User: The starting design is a nanobody against a PemK/MazF family toxin from a Nocardioidaceae type II toxin-antitoxin system. How does it sit?

Target: MDQKAARTAATKAFKAGGMPLRKGHHRLGDPKRDDIVWYIDLRAQAAGPSAPLRFEIGCWVAALNHPEPEGGPVDCPLLLDRPVASTTPAEMGEEVGELVGLVGDLDSVAALREALAEGALGRPLVDQSLRTLLDE

Starting design: EVQLVESGGGLVQPGGSLTLSCAASGSFYSILKMAWYRQAPGKKRELVAEIKDDGGTNYMDSVKGRFTISRDNAKNSVYLQMNSLRAEDTAVYYCAARIYFEGGILEDHWGQGTLVTVSS

Backbone model:
């Protein structure tokens, strides 16, 4: 799938799912109001229009009192990557919808803790402050 | 253990140029992002420029067009080319890296800082 077509399909689907671009990152939630805010970027693994794409997914947690993550997912205390499985724009729309649904259900520290314990997020990278919060 | 070592700071006249360098060493899997921050006396530390492992960059507004960040992944190094320097660019400049370690550990590391003084 052409990267331009993939990005167009993904942007439309993120927006439809309540994750419009905010300062260059697809954001679910508001760091000024919400306990949990999700950021997703669509990244290429290499230069070029046909390079494989990945979702970079970050979770910001208000209880940690970290600054708003201006760099998006990479600045979040929880970070994971998922390769894009879609080969068509229609498949991209479905894949993004599933992803938005997954993170949308995880809107509290309790929900996040449960999802991590169940393996629903796979094996994310987690910084020490969040590890401490999750362990109580 | 990770070390970030900055170099290239110094005294320069307004309108001059400097290149800052920072090299990361130690045991880690990868460096997700490298960045330059600065802190002037009595001010909060602020992001100047950052560069991700895919080459994506971001700059603060006041340095756009004057500063260029670049990265050499083979040397685990980041550079800041600073042109058209102004008195307000005077600060201690810090190298920072967000680093991924074995075991799913994510850490932020900082250098010691290098002083840039822009003065006539």
């Amino acid at each position: 799938m052409d990267q331009k077509a993939a990005r167009t399909a993904a942007t439309k689907a993120f927006k439809a799912g309540g994750m419009p671009l905010r300062k260059g990152h697809h954001r679910l939630g508001d760091p000024k109001r919400d306990d949990i805010v999700w950021y997703i970027d669509l990244r290429a693994q290499a230069a070029g229009p046909s390079a494989p794409l990945r979702f970079e997914i970050g979770c910001w947690v208000a209880a940690l009192n970290h600054p708003e993550p201006e760099g998006g997912p990479v600045d979040c205390p929880l970070l994971l990557d998922r390769p894009v499985a879609s080969t068509t724009p229609a498949e991209m729309g479905e894949e993004v919808g599933e992803l938005v649904g997954l993170v949308g259900d995880l809107d509290s520290v309790a929900a996040l803790r449960e999802a991590l314990a169940e393996g629903a997020l796979g094996r994310p990278l987690v910084d020490q402050s969040l590890r401490t919060l999750l362990d109580e | 253990e990770v070390q970030l070592v900055e170099s290239g700071g110094g005294l320069v006249q307004p309108g001059g140029s400097l290149t800052l360098s920072c090299a990361a060493s130690g045991s880690f899997y990868s460096i997700l992002k490298m960045a330059w921050y600065r802190q002037a006396p009595g001010k909060k530390r602020e992001l100047v420029a950052e560069i991700k492992d895919d080459g994506g960059t971001n700059y603060m507004d006041s340095v756009k067009g004057r500063f260029t960040i670049s990265r050499d992944n083979a040397k685990n190094s980041v550079y800041l080319q600073m042109n058209s320097l102004r008195a307000e660019d005077t600060a201690v400049y810090y190298c920072a890296a967000r680093i991924y370690f074995e075991g799913g550990i994510l850490e932020d590391h900082w250098g010691q800082g290098t002083l840039v003084t822009v003065s006539s």

Reply: It has no reliably predicted pose, so its contacts are unknown. All structures and binding effects here are computed rather than measured. Numbering runs sequentially along each chain, without an antibody scheme.

User: Would D53K in CDR2 with G103Q in CDR3 be a gain or a loss for binding?

Reply: A predicted loss, so the start remains the running best. Neither design settles into a pose that could explain it.

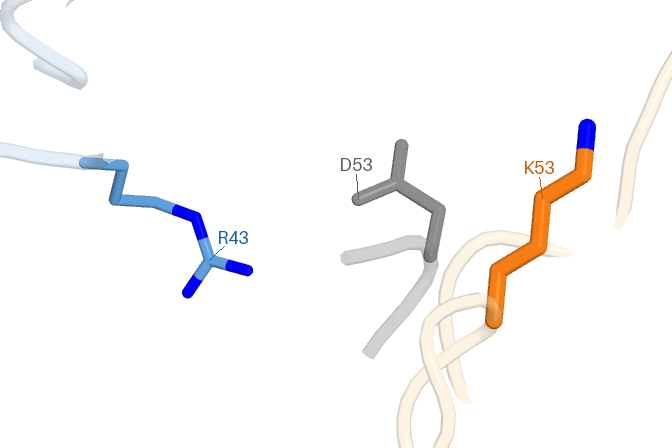
D53K near target Arg43, with old side chains gray, new ones orange and target residues blue in all close-ups. Only one of the repeated predictions is pictured each time, with dashes for its possible hydrogen bonds; the discussion ignores those that don't recur across predictions.

User: Does binding survive K52H in CDR2 and I105Y in CDR3 intact?

Reply: Yes, predicted binding is about unchanged. The placement stays uncertain, and neither mutation is kept.

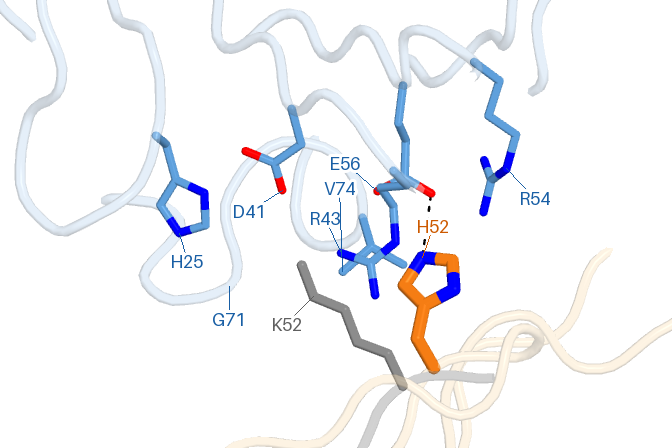
K52H among target Arg43, Arg54, Glu56 and Val74.

User: Is R98N with G104N, both in CDR3, a neutral change?

Reply: No, it is predicted to be detrimental, with no dependable contacts to show why.

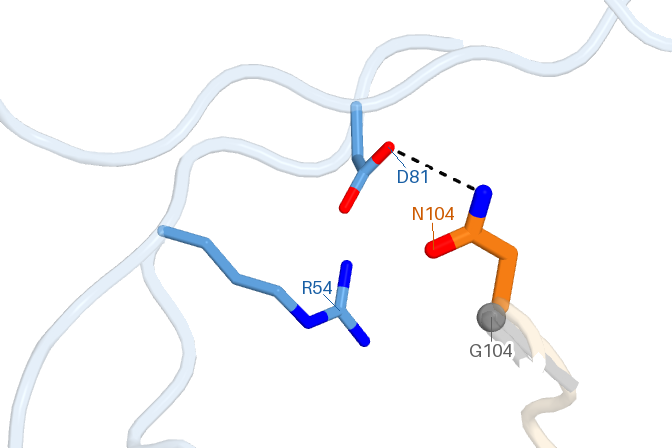
G104N near target Arg54 and Asp81, with the old binder laid onto the new pose.

User: How does the mutant with L32V in CDR1 and G104I fare against the running best?

Reply: It is predicted to fare worse. Its pose is also unresolved, so the cause stays open.

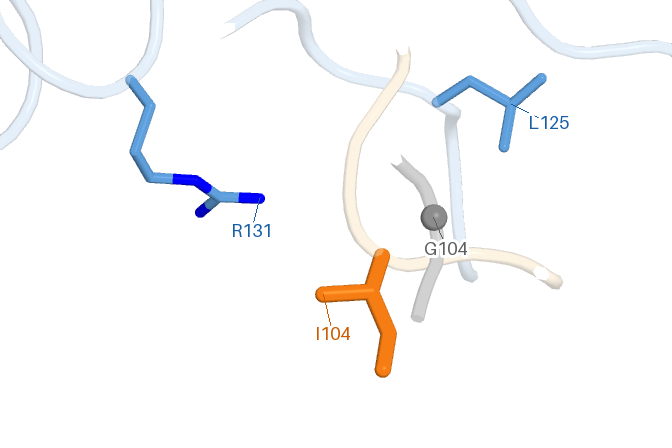
G104I near target Leu125 and Arg131.

User: Would K52R with G56D, both in CDR2, be a gain or a loss?

Reply: A large predicted gain, making this the running best. A defined pose appears: binder Arg52 forms a salt bridge with target Glu56 and rests against target Arg43 and Val74, despite the nearby positive charges of target Arg43 and Arg54. Binder Asp56 pairs with that same Arg43. The two plausibly complement this patch of mixed charge, though this mutant cannot separate their contributions.

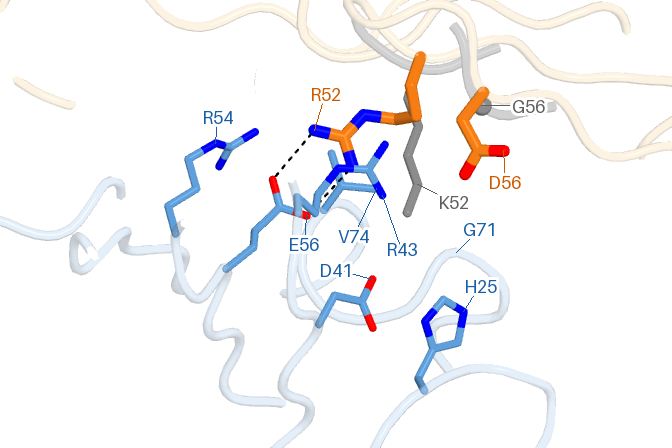
K52R and G56D among target Arg43, Arg54, Glu56 and Val74.

User: Binder Thr57 in CDR2 makes no lasting contact, while Arg98 hydrogen-bonds to the target backbone at Val74 and Cys76 and touches Asp75. Does binding survive T57I with R98K intact?

Reply: Yes, it is predicted to hold about level, and neither is kept. Lys98 lies against target Val74 without those hydrogen bonds. The contacts don't explain why that loss is tolerated.

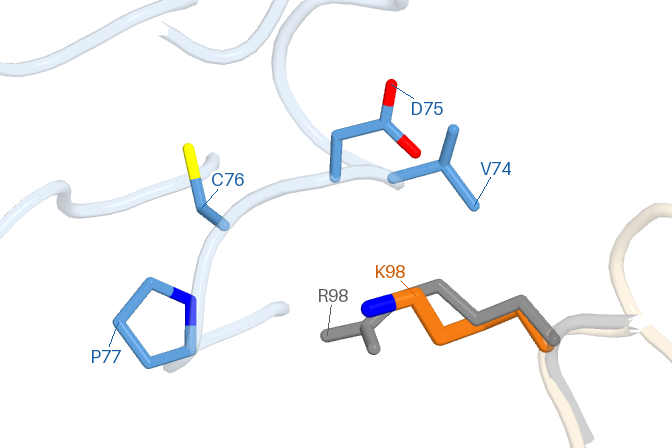
R98K beside target Val74, Asp75, Cys76 and Pro77.

User: Binder Lys33 in CDR1 touches target Val74 and forms a salt bridge with Asp75. Is K33E neutral?

Reply: No, it is predicted to be highly detrimental, and the defined pose disappears. Glutamate probably turns attraction to target Asp75 into repulsion.

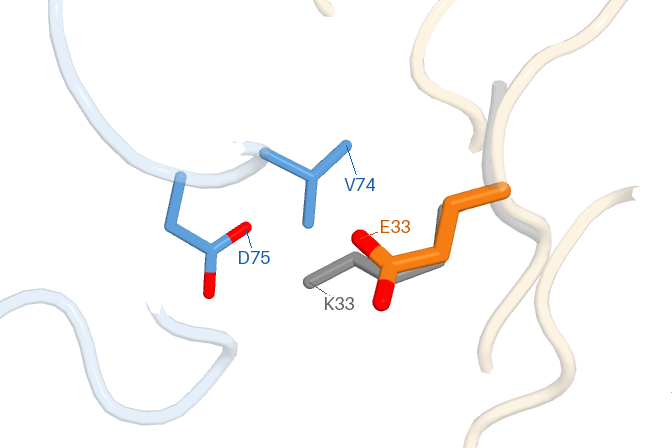
K33E near target Val74 and Asp75, with the mutant laid onto the earlier design's pose.

User: Binder Asp54 in CDR2 pairs with target Arg43. How does D54M fare together with K33W, which replaces that same lysine?

Reply: Far worse in the prediction, with no trustworthy placement. Both salt bridges lose their charged binder partner, a likely cause, though tryptophan's bulk may also matter.

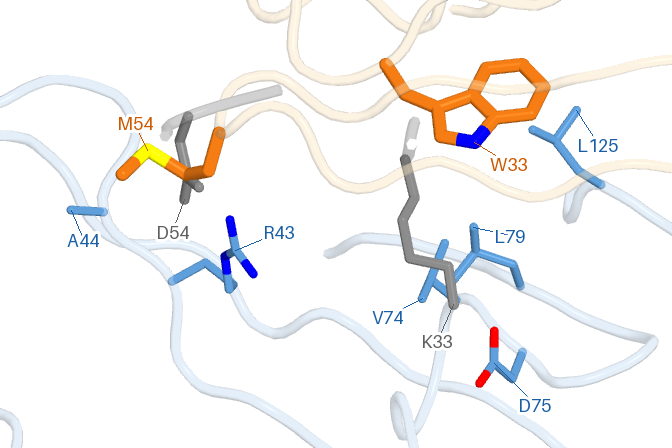
D54M and K33W with target Arg43, Val74 and Asp75.

User: In CDR3, Leu106 lies against target Leu125, Val126 and Asp127, while binder Arg98 holds the target backbone. Would R98H with L106Y be a gain or a loss?

Reply: A large predicted loss, leaving the pose uncertain. Histidine may lack the reach and tyrosine may crowd its site, but either could be responsible.

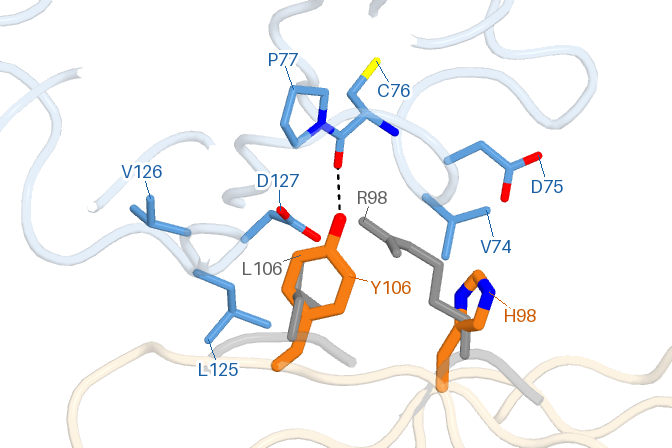
R98H and L106Y with target Val74, Cys76, Leu125 and Val126.

User: Binder Leu32 touches target Val74, and Glu50 in CDR2 sits near the like-charged target Asp75. Does binding survive L32Y with E50Q intact?

Reply: No, it is predicted to weaken sharply. Tyr32 hydrogen-bonds to target Glu56 and touches Val74 and Leu79, while Gln50 has no lasting contact. Binder Arg98 gains a salt bridge to target Asp127 and binder Ile105 meets target Arg131, but binder Arg52 stops packing against target Arg43. These mostly added contacts don't explain the drop.

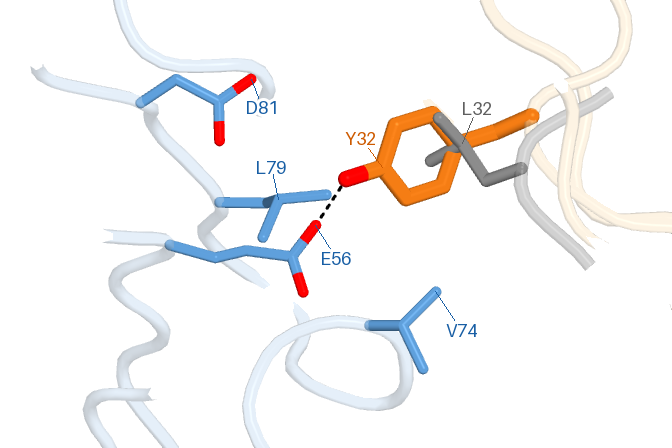
L32Y among target Glu56, Val74, Leu79 and Asp81.

User: Binder Asp56 has a salt bridge to target Arg43. Is D56T neutral?

Reply: Yes, neutral as modelled, so Asp56 stays. Threonine hydrogen-bonds to the same arginine, suggesting that an uncharged polar partner suffices here.

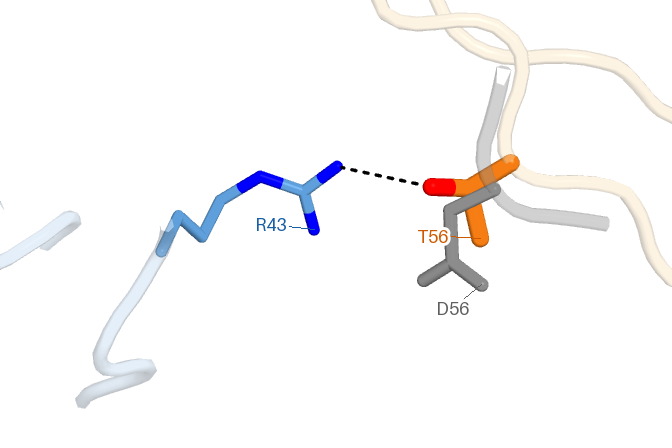
D56T beside target Arg43.

User: With binder Leu32 against target Val74 and binder Arg98 bonded to the backbone there, how does L32I with R98L fare?

Reply: It is computed to fare far worse, with no settled pose. A leucine side chain cannot donate hydrogen bonds or offer positive charge, which may be the cause, though isoleucine's different branching could contribute.

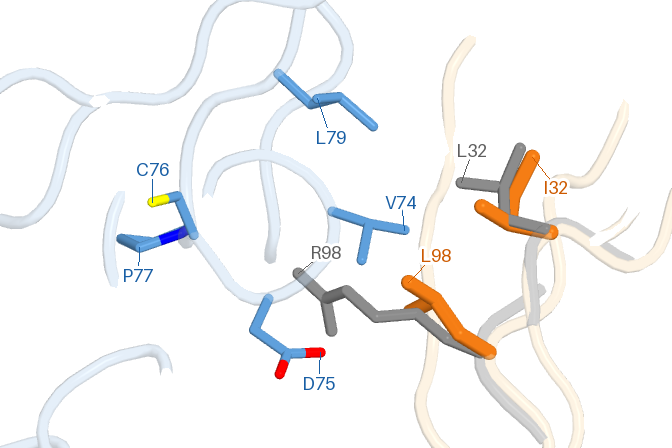
L32I and R98L near target Val74, Asp75, Cys76 and Leu79, with the mutant laid onto the earlier design's pose.

User: Asp108 in CDR3 has no consistent contact with the target. Would D108W be a gain or a loss?

Reply: A predicted gain, and it joins the running best. Trp108 rests against target Asp75. Binder Arg98 adds contact with target Val74 and a salt bridge to Asp127, while binder Leu106 trades target Asp127 for Leu79. Replacing an acid with a broad ring near an acidic target residue probably helps seat the loop.

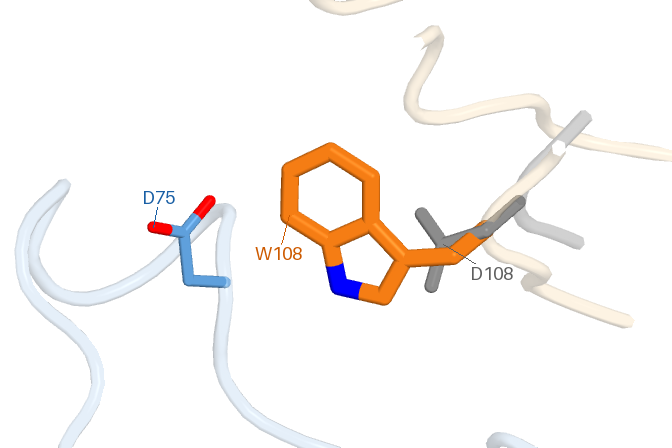
D108W beside target Asp75.

User: Binder Arg98 now has those contacts plus its hydrogen bonds to the target backbone. Does binding survive R98K alone intact?

Reply: No, predicted binding weakens greatly. Lys98 keeps the hydrogen bonds but loses the packing on target Val74 and the bridge to Asp127. Binder Trp108 leaves target Asp75, and binder Leu106 slips back from target Leu79 to Asp127. Since lysine is tolerated in the earlier mutant with T57I, arginine seems to matter more once the loop adopts this arrangement.

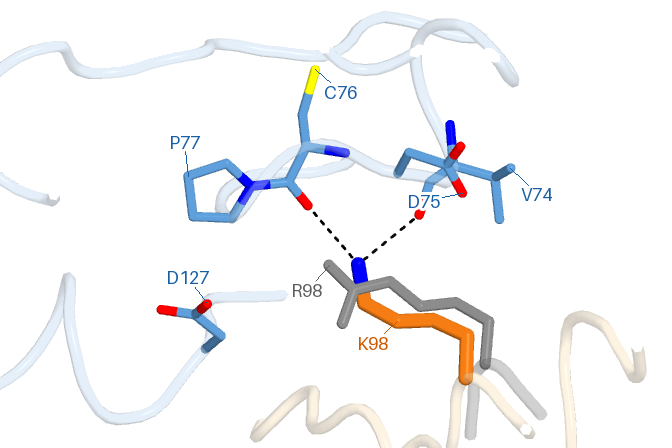
R98K with target Val74, Asp75, Cys76 and Asp127.

User: Binder Arg52 bridges to target Glu56. Binder Leu106 touches target Leu79 and Leu125 and bonds backbone to backbone with Val126. Is R52E with L106H neutral?

Reply: No, it is predicted to be severely detrimental, and no reliable pose remains. Glutamate may repel target Glu56, and polar histidine may suit the hydrophobic patch poorly. Their effects cannot be separated.

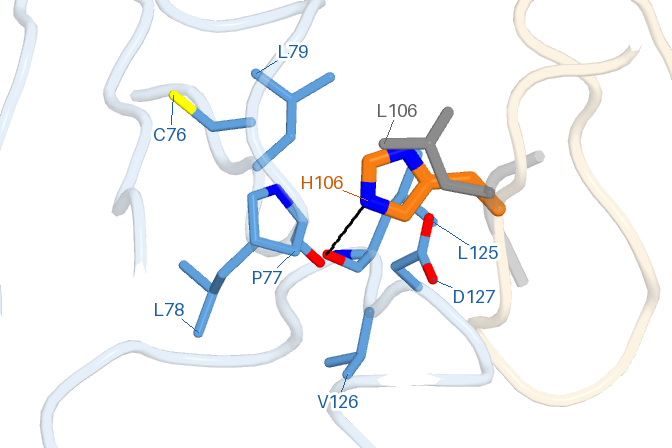
L106H among target Leu79, Leu125, Val126 and Asp127.

User: Binder Asp54 pairs with target Arg43, and the backbone of binder Gly103 hydrogen-bonds to target Arg131. How does D54E with G103D fare?

Reply: It is predicted to fare better, and both carry forward. Glu54 and Asp103 preserve those interactions. Binder Ile105 gains packing against target Gln128 and Arg131, while binder Gly104 loses its backbone bond to that arginine. The extra packing may help, as may an acid near target Arg131, but neither mutation can take sole credit.

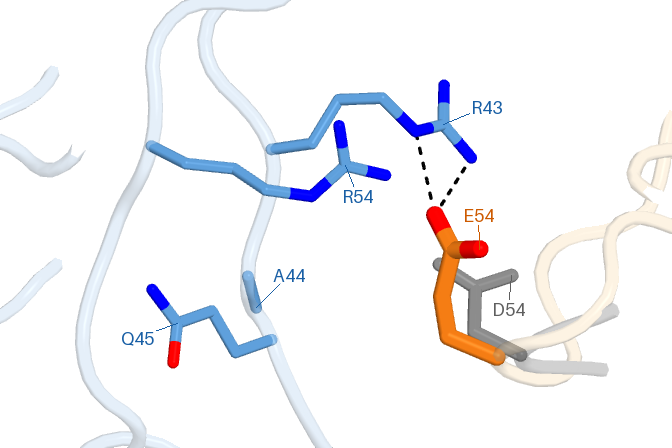
D54E near target Arg43, Ala44, Gln45 and Arg54.

User: Binder Glu54 now holds the bridge to target Arg43. Would E54Q be a gain or a loss?

Reply: Neither one, by prediction, so Glu54 stays. Gln54 leans on target Gln45 while binder Asp53 takes over the bridge, apparently compensating.

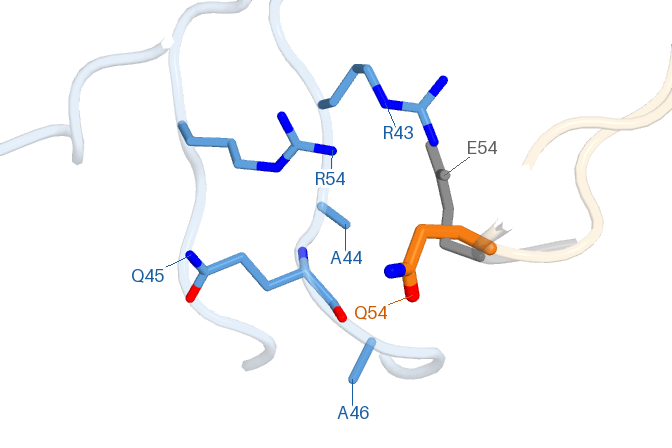
E54Q near target Arg43, Gln45 and Arg54.

User: Binder Arg52 touches target Arg43 and Val74 and pairs with Glu56. Does binding survive R52Q intact?

Reply: No, it is expected to weaken. Gln52 touches and hydrogen-bonds to target Arg43, but the salt bridge and Val74 contact vanish, and binder Trp108 loses target Asp75. Arginine's reach and charge seem worth the repulsion from neighboring target arginines.

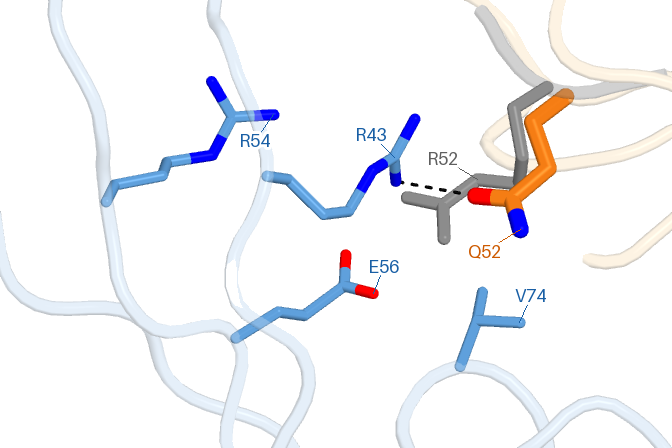
R52Q among target Arg43, Arg54, Glu56 and Val74.

User: Which design is best overall?

Reply: The one carrying K52R, D54E, G56D, G103D and D108W. It has a confidently modelled interface and is predicted to bind far better than the start.

Final design: EVQLVESGGGLVQPGGSLTLSCAASGSFYSILKMAWYRQAPGKKRELVAEIRDEGDTNYMDSVKGRFTISRDNAKNSVYLQMNSLRAEDTAVYYCAARIYFEDGILEWHWGQGTLVTVSS

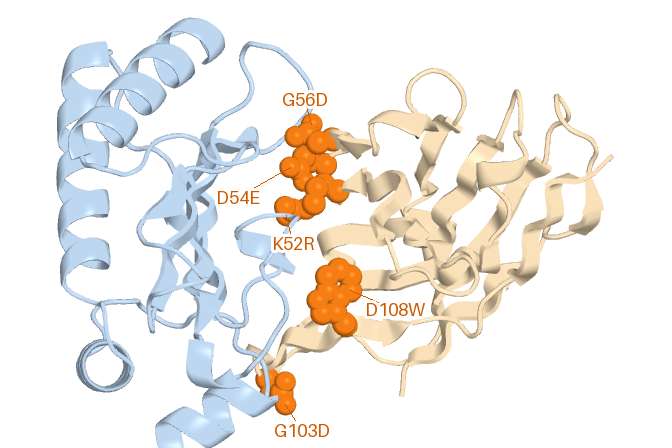
The whole final complex, with the target pale blue, the binder pale orange and side chains that differ from the start as orange spheres.

User: What does this target want from a binder?

Reply: The predictions favor matched charges around target Val74, which binder Leu32, Lys33 and Arg52 all touch. Lys33 pairs with target Asp75, and Arg52 with target Glu56. Binder Arg98 holds the target backbone at Val74 and Cys76 while reaching Asp127. Target Arg43 suits acids at binder positions 54 and 56, though a neutral polar residue is tolerated at either one individually.

In CDR3, they favor a broad ring at 108 against target Asp75, and leucine at 106 on target Leu79, Leu125 and Val126. Binder Tyr100 covers target Leu125, and binder Ile105 meets target Gln128 and Arg131. The binder backbone bonds to target Val126 at positions 104 and 106, and to target Arg131 at 103.

They disfavor reversing the charge at binder position 33, glutamine at 52, and lysine at 98 once Trp108 is present. Replacing binder Leu32, Gly104 or Leu106 also looks risky, though that evidence comes only from paired mutations.